Nanobody design against a polymerase nucleotidyl transferase domain

This site on a polymerase nucleotidyl transferase domain-containing protein poses a mixed chemical problem. Its helices, strands and loops put hydrophobic side chains beside charged ones and exposed backbone, so a binder has to cover nonpolar surface without stranding polar groups. All structures here are predictions, and the binding outcomes are computed from them, not measured.

Target sequence: MSTVRVTYFDKEAVHRALQEYVHALVERHPELEEVVLFGSLVTGTPVPGSDVDLLLILRESDRPFLERIARFLPSRFPVDVDVFPYTRAEIERMTADRNWLVCSALRTGRTLFRRSA

Starting nanobody sequence: ELQLVESGGGLVQAGGSLTVSCAASGDTSGIFFLGWSRQAPGKERELVAEITFVGVTEYADTVKGRFTISRDNAKNTLYLQMNSLKPEDTAMYYCAADTLSDTSTLEVHWGQGTQVTVSG

Computed backbone of the complex, before any changes:
Amino acid sequence: MSTVRVTYFDKEAVHRALQEYVHALVERHPELEEVVLFGSLVTGTPVPGSDVDLLLILRESDRPFLERIARFLPSRFPVDVDVFPYTRAEIERMTADRNWLVCSALRTGRTLFRRSA
Amino acid sequence: ELQLVESGGGLVQAGGSLTVSCAASGDTSGIFFLGWSRQAPGKERELVAEITFVGVTEYADTVKGRFTISRDNAKNTLYLQMNSLKPEDTAMYYCAADTLSDTSTLEVHWGQGTQVTVSG
């Protein structure tokens, strides 16, 4: 029997990396109003090496969506991470359009950060 | 293996103050959210206050300005300071932790609760 590959999930490393990443985002991006954790980590659909899915709610942005992703995406992370940096106006429009991703994230997600008024 | 033990509940007069505590022990790695919920007889359990692993706090509207959540990381202890207590704050108060499991999902862990009774 050759080597068996096992996907290792290090919950302590993920917790630490996410904590450091959210802290850095909040410091560097004053337009960031909320960070919402959603997807498989929250819904309880277990998979090895689960993605971290983050809805990043911005007050405003003058950048195209793909440029925003590049600015918010972490350079290194112990698991796959997806970021969805939308403005409040875009969230409102996407919700009115019944966009599945945004509606799901708002319904089932857990807020990690919310900026004080 | 995570264990949550509440303490500090009791009988207090309306307008009074009380602090409840929750000691966390065992596998405390991976705690994303730590908080207090309460359940009065015949009512659904409701979130009262929550603190995230980045230190952000959230409160139910019914307790804002009166209750303060805090944690002491050195003692692995969560606190809820309750001021200006009202009879409607009477409930069993439960500590809850949302932790990242070995199966890559958040799981909620509950304590056994501590009773807070506010007499008018």
């Amino acid at each position: 029997m050759s080597t068996v590959r096992v996907t290792y999930f290090d919950k302590e490393a993920v917790h630490r990396a996410l904590q450091e990443y959210v802290h850095a985002l909040v410091e560097r991006h004053p337009e960031l109003e909320e960070v919402v954790l959603f997807g498989s980590l929250v819904t309880g659909t277990p998979v090895p090496g689960s993605d971290v899915d983050l809805l990043l709610i911005l007050r405003e942005s003058d950048r195209p969506f793909l440029e925003r992703i590049a600015r918010f995406l972490p350079s290194r992370f112990p698991v796959d991470v997806d970021v969805f940096p939308y403005t409040r106006a875009e969230i409102e429009r996407m919700t009115a359009d019944r966009n599945w991703l945004v509606c799901s994230a708002l319904r089932t997600g857990r807020t990690l950060f919310r900026r004080s008024a | 293996e995570l264990q949550l033990v509440e303490s500090g509940g009791g009988l207090v007069q309306a307008g009074g103050s009380l602090t409840v505590s929750c000691a966390a022990s065992g596998d405390t790695s991976g705690i994303f959210f730590l908080g207090w919920s309460r359940q009065a007889p015949g009512k659904e359990r409701e979130l009262v206050a929550e603190i995230t692993f980045v230190g952000v706090t959230e409160y139910a509207d019914t307790v804002k300005g009166r209750f303060t959540i805090s944690r002491d990381n050195a003692k692995n202890t969560l606190y809820l300071q309750m001021n200006s207590l009202k009879p409607e704050d009477t409930a069993m108060y439960y500590c809850a932790a949302d932790t990242l499991s070995d199966t890559s999902t958040l799981e909620v862990h509950w304590g056994q609760g501590t009773q807070v009774t506010v007499s008018g």

Numbering is sequential along each chain and follows no antibody scheme. In the starting design, which is the initial lead, CDR1 lies along the target helix bearing Lys11 and His15. CDR2 spans that helix and the strand from Arg110 to Arg114, while CDR3 reaches target Phe9, Leu41 and Gly44. All mutations are in the binder.

The first variant changes isoleucine 31 to leucine in CDR1, where the backbone hydrogen bonds to target His15. If we introduce this mutation, we can expect looser binding. The hydrogen bond survives, but binder Phe33 loses contact with target Thr111, so the different branching may shift the loop's packing.

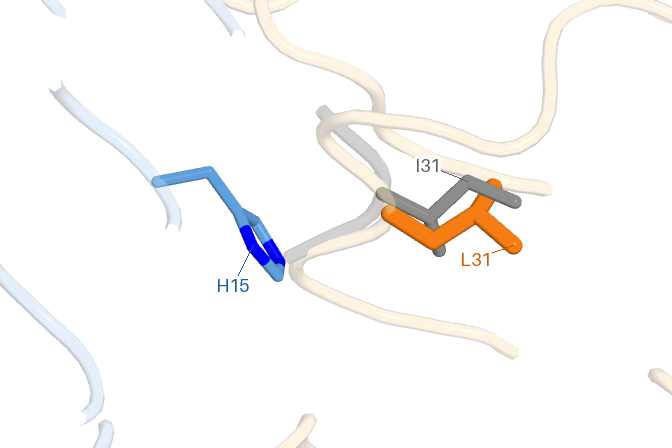
Isoleucine 31 to leucine, with the old side chain in gray, the new one in orange and target His15 in blue. Each close-up shows one of several predicted models, with close polar atoms joined by dashes; the description keeps to bonds found in a majority of the models.

In CDR2, threonine 52 to glutamine replaces a residue that rests against target Leu112 and hydrogen bonds to its backbone. The prediction is a worse binder, with no reliable placement on the target. Glutamine is probably too long to reproduce the hydroxyl's close approach to the strand.

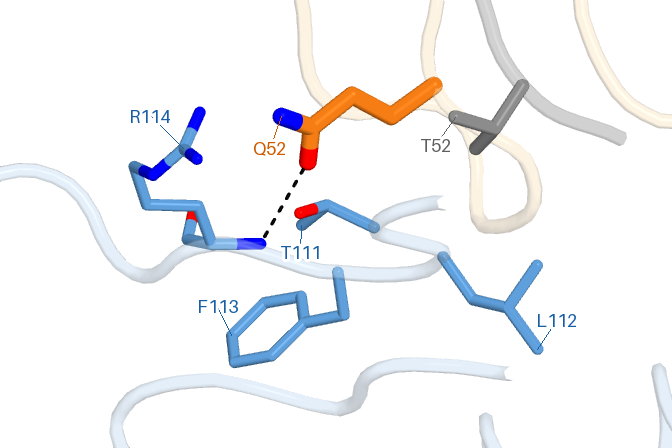
Threonine 52 to glutamine, beside target Thr111, Leu112, Phe113 and Arg114.

Phenylalanine 33 to methionine removes a CDR1 ring that lies against target Arg110, Thr111 and Leu112. Judged against the current lead, it gives greatly diminished predicted binding. No trustworthy complex emerges, and a flexible chain may be a poor substitute for the broad, rigid ring.

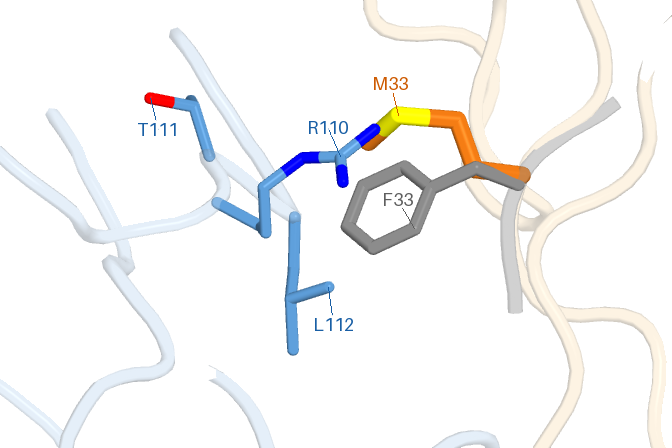
Phenylalanine 33 to methionine, beside target Arg110, Thr111 and Leu112.

Phenylalanine 33 to aspartate puts a negative charge where the same ring meets target Arg110. Modeling suggests that the binder loses a great deal of affinity, and its position is again uncertain. Together, the two substitutions imply that this spot needs aromatic bulk, even with an arginine nearby.

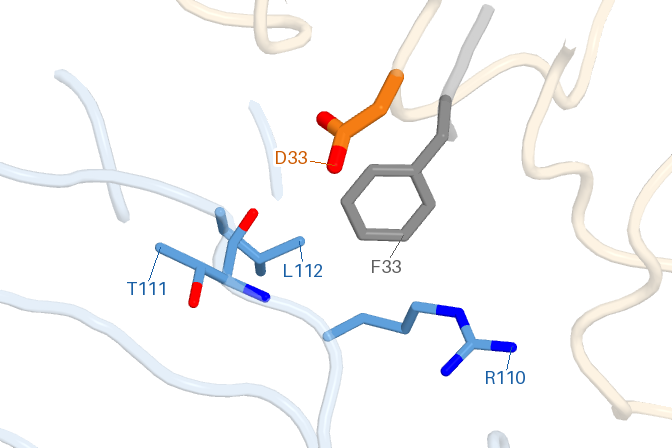
Phenylalanine 33 to aspartate, beside target Arg110, Thr111 and Leu112.

Valine 54 to tyrosine enlarges a CDR2 residue that touches target Gln19 and Val22. The mutation is predicted to weaken binding. Tyrosine reaches target Val22, His23, Val26 and Phe113, but binder Phe53 loses its contact with target His15 and its backbone hydrogen bond to Gln19, and binder Phe33 leaves target Thr111. The ring seems to make room at its neighbors' expense.

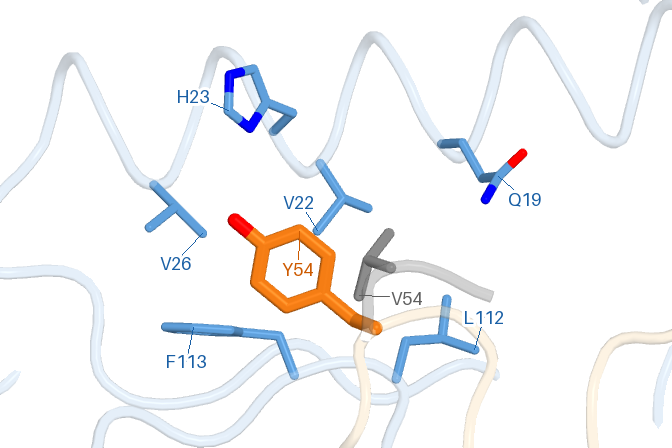
Valine 54 to tyrosine, among target Gln19, Val22, His23, Val26 and Phe113.

Aspartate 102 to glutamate lengthens a CDR3 side chain that forms a salt bridge with target Lys11. With this mutation, we can expect binding to stay about steady. Glutamate keeps the bridge and adds packing against the lysine, apparently to little benefit, and it is not carried forward.

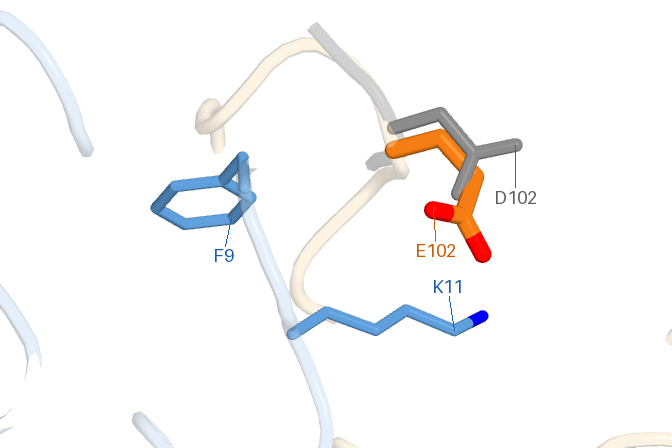
Aspartate 102 to glutamate, near target Phe9 and Lys11.

Also in CDR3, aspartate 98 to isoleucine removes a salt bridge partner of target Arg110. This is computed to be a far worse binder, with no dependable bound arrangement. A hydrocarbon cannot balance the arginine's charge, which suggests that this pairing anchors the interface.

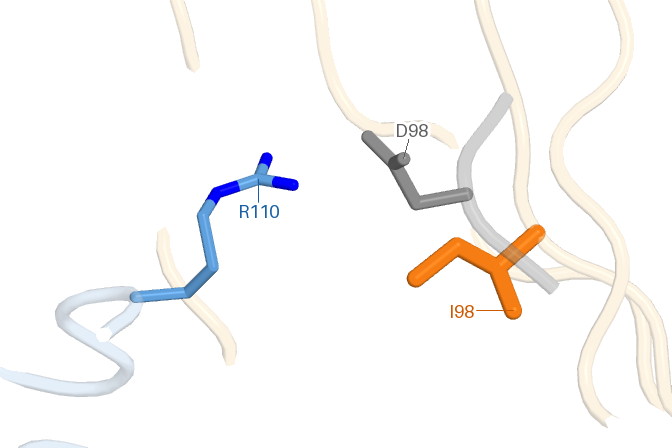
Aspartate 98 to isoleucine near target Arg110, with the variant laid onto the earlier design's pose.

Threonine 105 to lysine adds a charge where CDR3 meets target Gly44. Compared with the current lead, predicted binding is essentially unchanged, and the starting design stays in place. Lysine keeps the Gly44 contact, and the backbone of binder Ser29 gains a hydrogen bond to target His15. The new charge finds no partner and may simply face solvent.

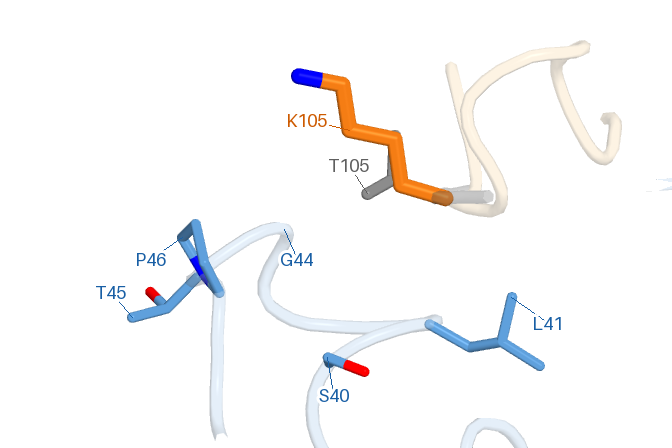
Threonine 105 to lysine, near target Ser40, Leu41, Gly44, Thr45 and Pro46.

Glycine 30 to alanine adds a methyl group to a CDR1 residue that only grazes target His15. Modeling suggests a large gain in affinity, and this variant becomes the current lead. Alanine sits against target Lys11 and His15, one helical turn apart. It probably fills the space between them and may also stiffen the loop.

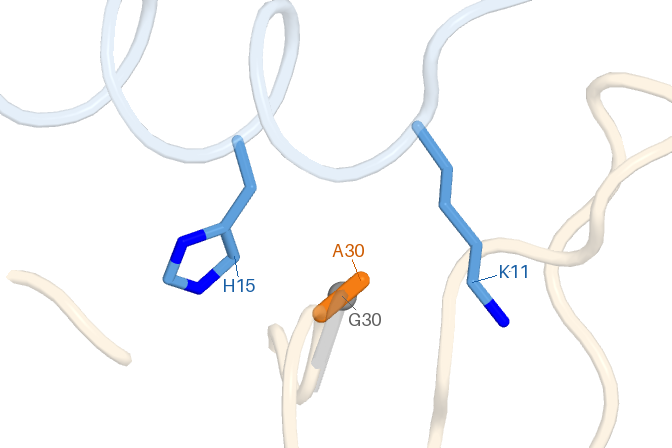
Glycine 30 to alanine, beside target Lys11 and His15.

On that background, serine 104 to leucine alters a CDR3 residue touching target Phe9. It strengthens predicted binding and is carried forward. Leucine contacts target Phe9, Val14, Asp51 and Val79, and burying this mostly nonpolar patch plausibly accounts for the gain. The loop also adjusts: binder Asp102 trades its contacts with target Lys11, including the salt bridge, for a backbone-to-backbone hydrogen bond with Phe9. Binder Thr103 meets target Tyr8, while binder Leu100 leaves target Phe9.

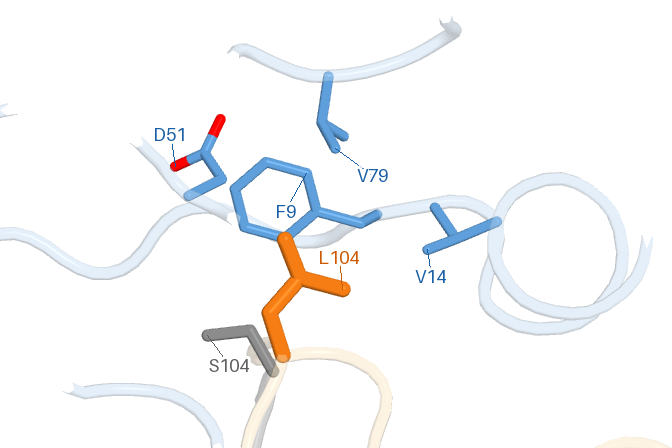
Serine 104 to leucine, among target Phe9, Val14, Asp51 and Val79.

With binder Leu104 present, alanine 30 to glycine takes away the methyl that touches target Lys11 and His15. If we make this reversion, the expected result is looser binding, so alanine stays. Glycine hardly reaches His15. Binder Asp102 returns from target Phe9 to its Lys11 salt bridge, and binder Thr103 leaves target Tyr8. The methyl appears useful in both backgrounds.

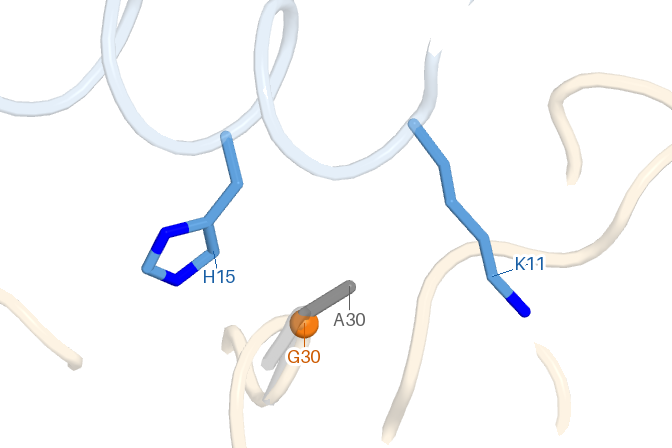
Alanine 30 to glycine, beside target Lys11 and His15.

Valine 54 to tyrosine now appears in the current lead, where valine touches target Gln19, Val22 and His23. The model marks it as a worse binder. Tyrosine contacts target Val22, His23, Val26 and Phe113 and hydrogen bonds to His23, yet binder Phe53 again loses its backbone bond to target Gln19. That repeated loss suggests the ring disturbs how CDR2 sits on the helix.

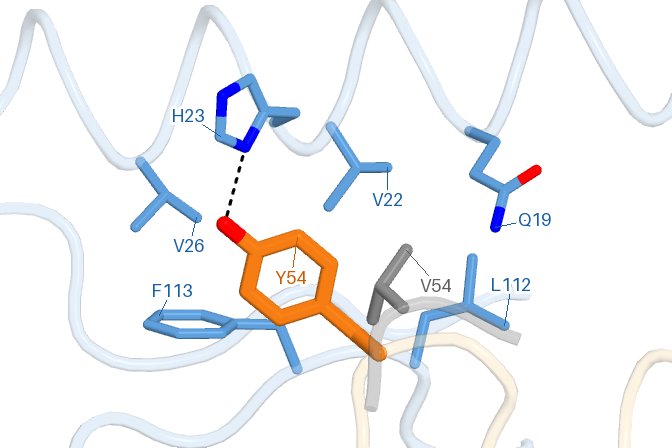
Valine 54 to tyrosine, with target Gln19, Val22, His23, Val26 and Phe113.

The next variant pairs valine 56 to threonine in CDR2 with threonine 105 to valine in CDR3. The original valine rests on target Phe113, while the original threonine only brushes target Ser40, Leu41 and Gly44. Judged against the current lead, the pair improves predicted binding, and both mutations are kept. Binder Thr56 touches target Phe113 and Arg114 and hydrogen bonds to the backbone of Leu112 and Arg114, while binder Val105 settles against target Gly44. Each swap preserves shape and may better match local polarity, but neither is tested alone.

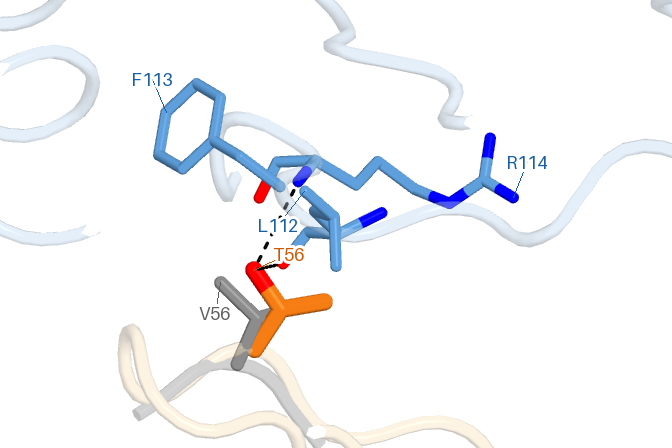
Valine 56 to threonine, beside target Leu112, Phe113 and Arg114.

Threonine 103 to asparagine and leucine 106 to asparagine come together in CDR3. The threonine touches target Tyr8, and the leucine holds target Leu41 through packing and a backbone-to-backbone hydrogen bond. Modeling suggests a large loss of affinity. Both asparagines make only glancing contact, although binder Ser29 gains a hydrogen bond to target Glu12, and binder Asp102 touches target Tyr8 and pairs with Lys11. Losing the hold on Leu41 is a plausible cause, but the two mutations' effects cannot be separated.

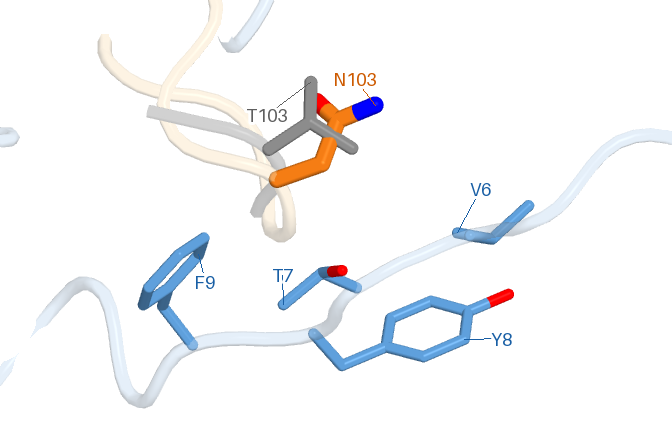
Threonine 103 to asparagine, near target Val6, Thr7, Tyr8 and Phe9.

Serine 29 to glutamine extends a CDR1 residue lying against target Glu12. It leaves predicted binding about the same and is not kept. Glutamine makes the same contact, while binder Asp102 touches target Lys11 and binder Asp27 comes near the like charge of target Glu12. The extra length seems to offer little.

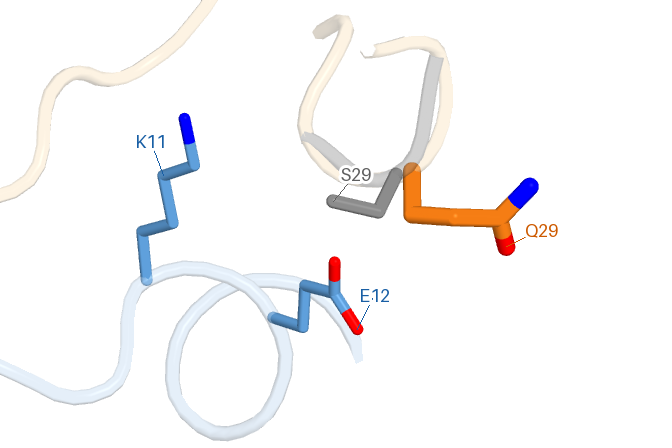
Serine 29 to glutamine, near target Lys11 and Glu12.

Aspartate 27 to tyrosine in CDR1 and aspartate 102 to tyrosine in CDR3 replace two acids. The former has a salt bridge to target Lys11, and the latter a backbone bond to target Phe9. If we introduce both, we can expect looser binding. Binder Tyr27 touches target Lys11 and hydrogen bonds to Glu12, while binder Tyr102 keeps the backbone bond and touches target Tyr8 and Lys11. Nearby binder residues gain contacts too, but the lysine loses its charge partner, which may outweigh them. Neither mutation can be blamed individually.

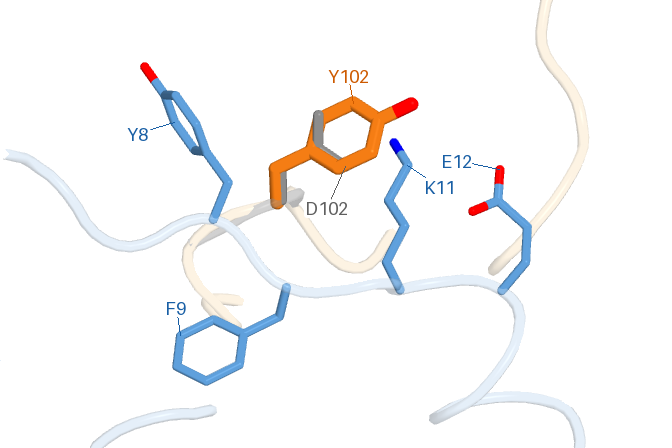
Aspartate 102 to tyrosine, near target Tyr8, Phe9, Lys11 and Glu12.

The best design overall carries glycine 30 to alanine, valine 56 to threonine, serine 104 to leucine and threonine 105 to valine. It is predicted to bind far better than the starting nanobody, and its interface is modeled with confidence.

Final sequence: ELQLVESGGGLVQAGGSLTVSCAASGDTSAIFFLGWSRQAPGKERELVAEITFVGTTEYADTVKGRFTISRDNAKNTLYLQMNSLKPEDTAMYYCAADTLSDTLVLEVHWGQGTQVTVSG

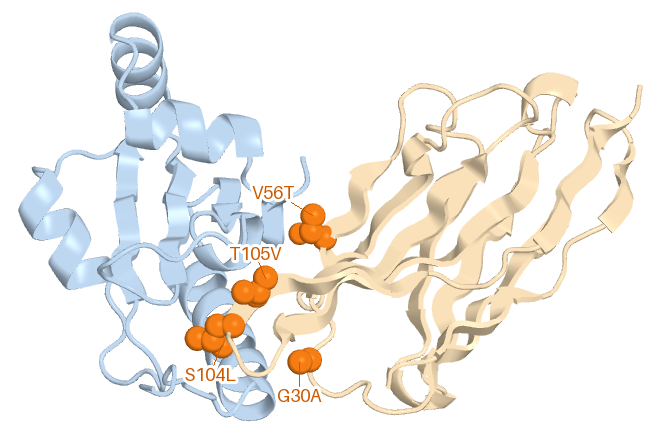
The final complex, with the target in pale blue, the binder in pale orange and the side chains that differ from the start as orange spheres.

Along the target strand from Arg110 to Arg114, the predictions favor a binder with an aromatic ring at 33, an acid at 98 and a short hydroxyl side chain at 52. Threonine at 56 is favored in combination with valine at 105. Binder Glu50 and Glu58 pair with the strand's arginines, and binder Phe32 and Phe53 cover the adjacent helix, though these four remain untested. Elsewhere, the models favor compact nonpolar packing, with binder Ala30 against target Lys11 and binder Leu104 beside target Phe9 and Val79. Binder Leu106 on target Leu41 is probably worth preserving, as is an acid near target Lys11.

Binder positions 29, 102 and 105 each tolerate a longer polar side chain without a predicted gain. The predictions disfavor leucine at 31, glutamine at 52, tyrosine at 54, paired asparagines at 103 and 106, and paired tyrosines at 27 and 102. Among single changes, they argue most strongly against removing the ring at 33 or the charge at 98.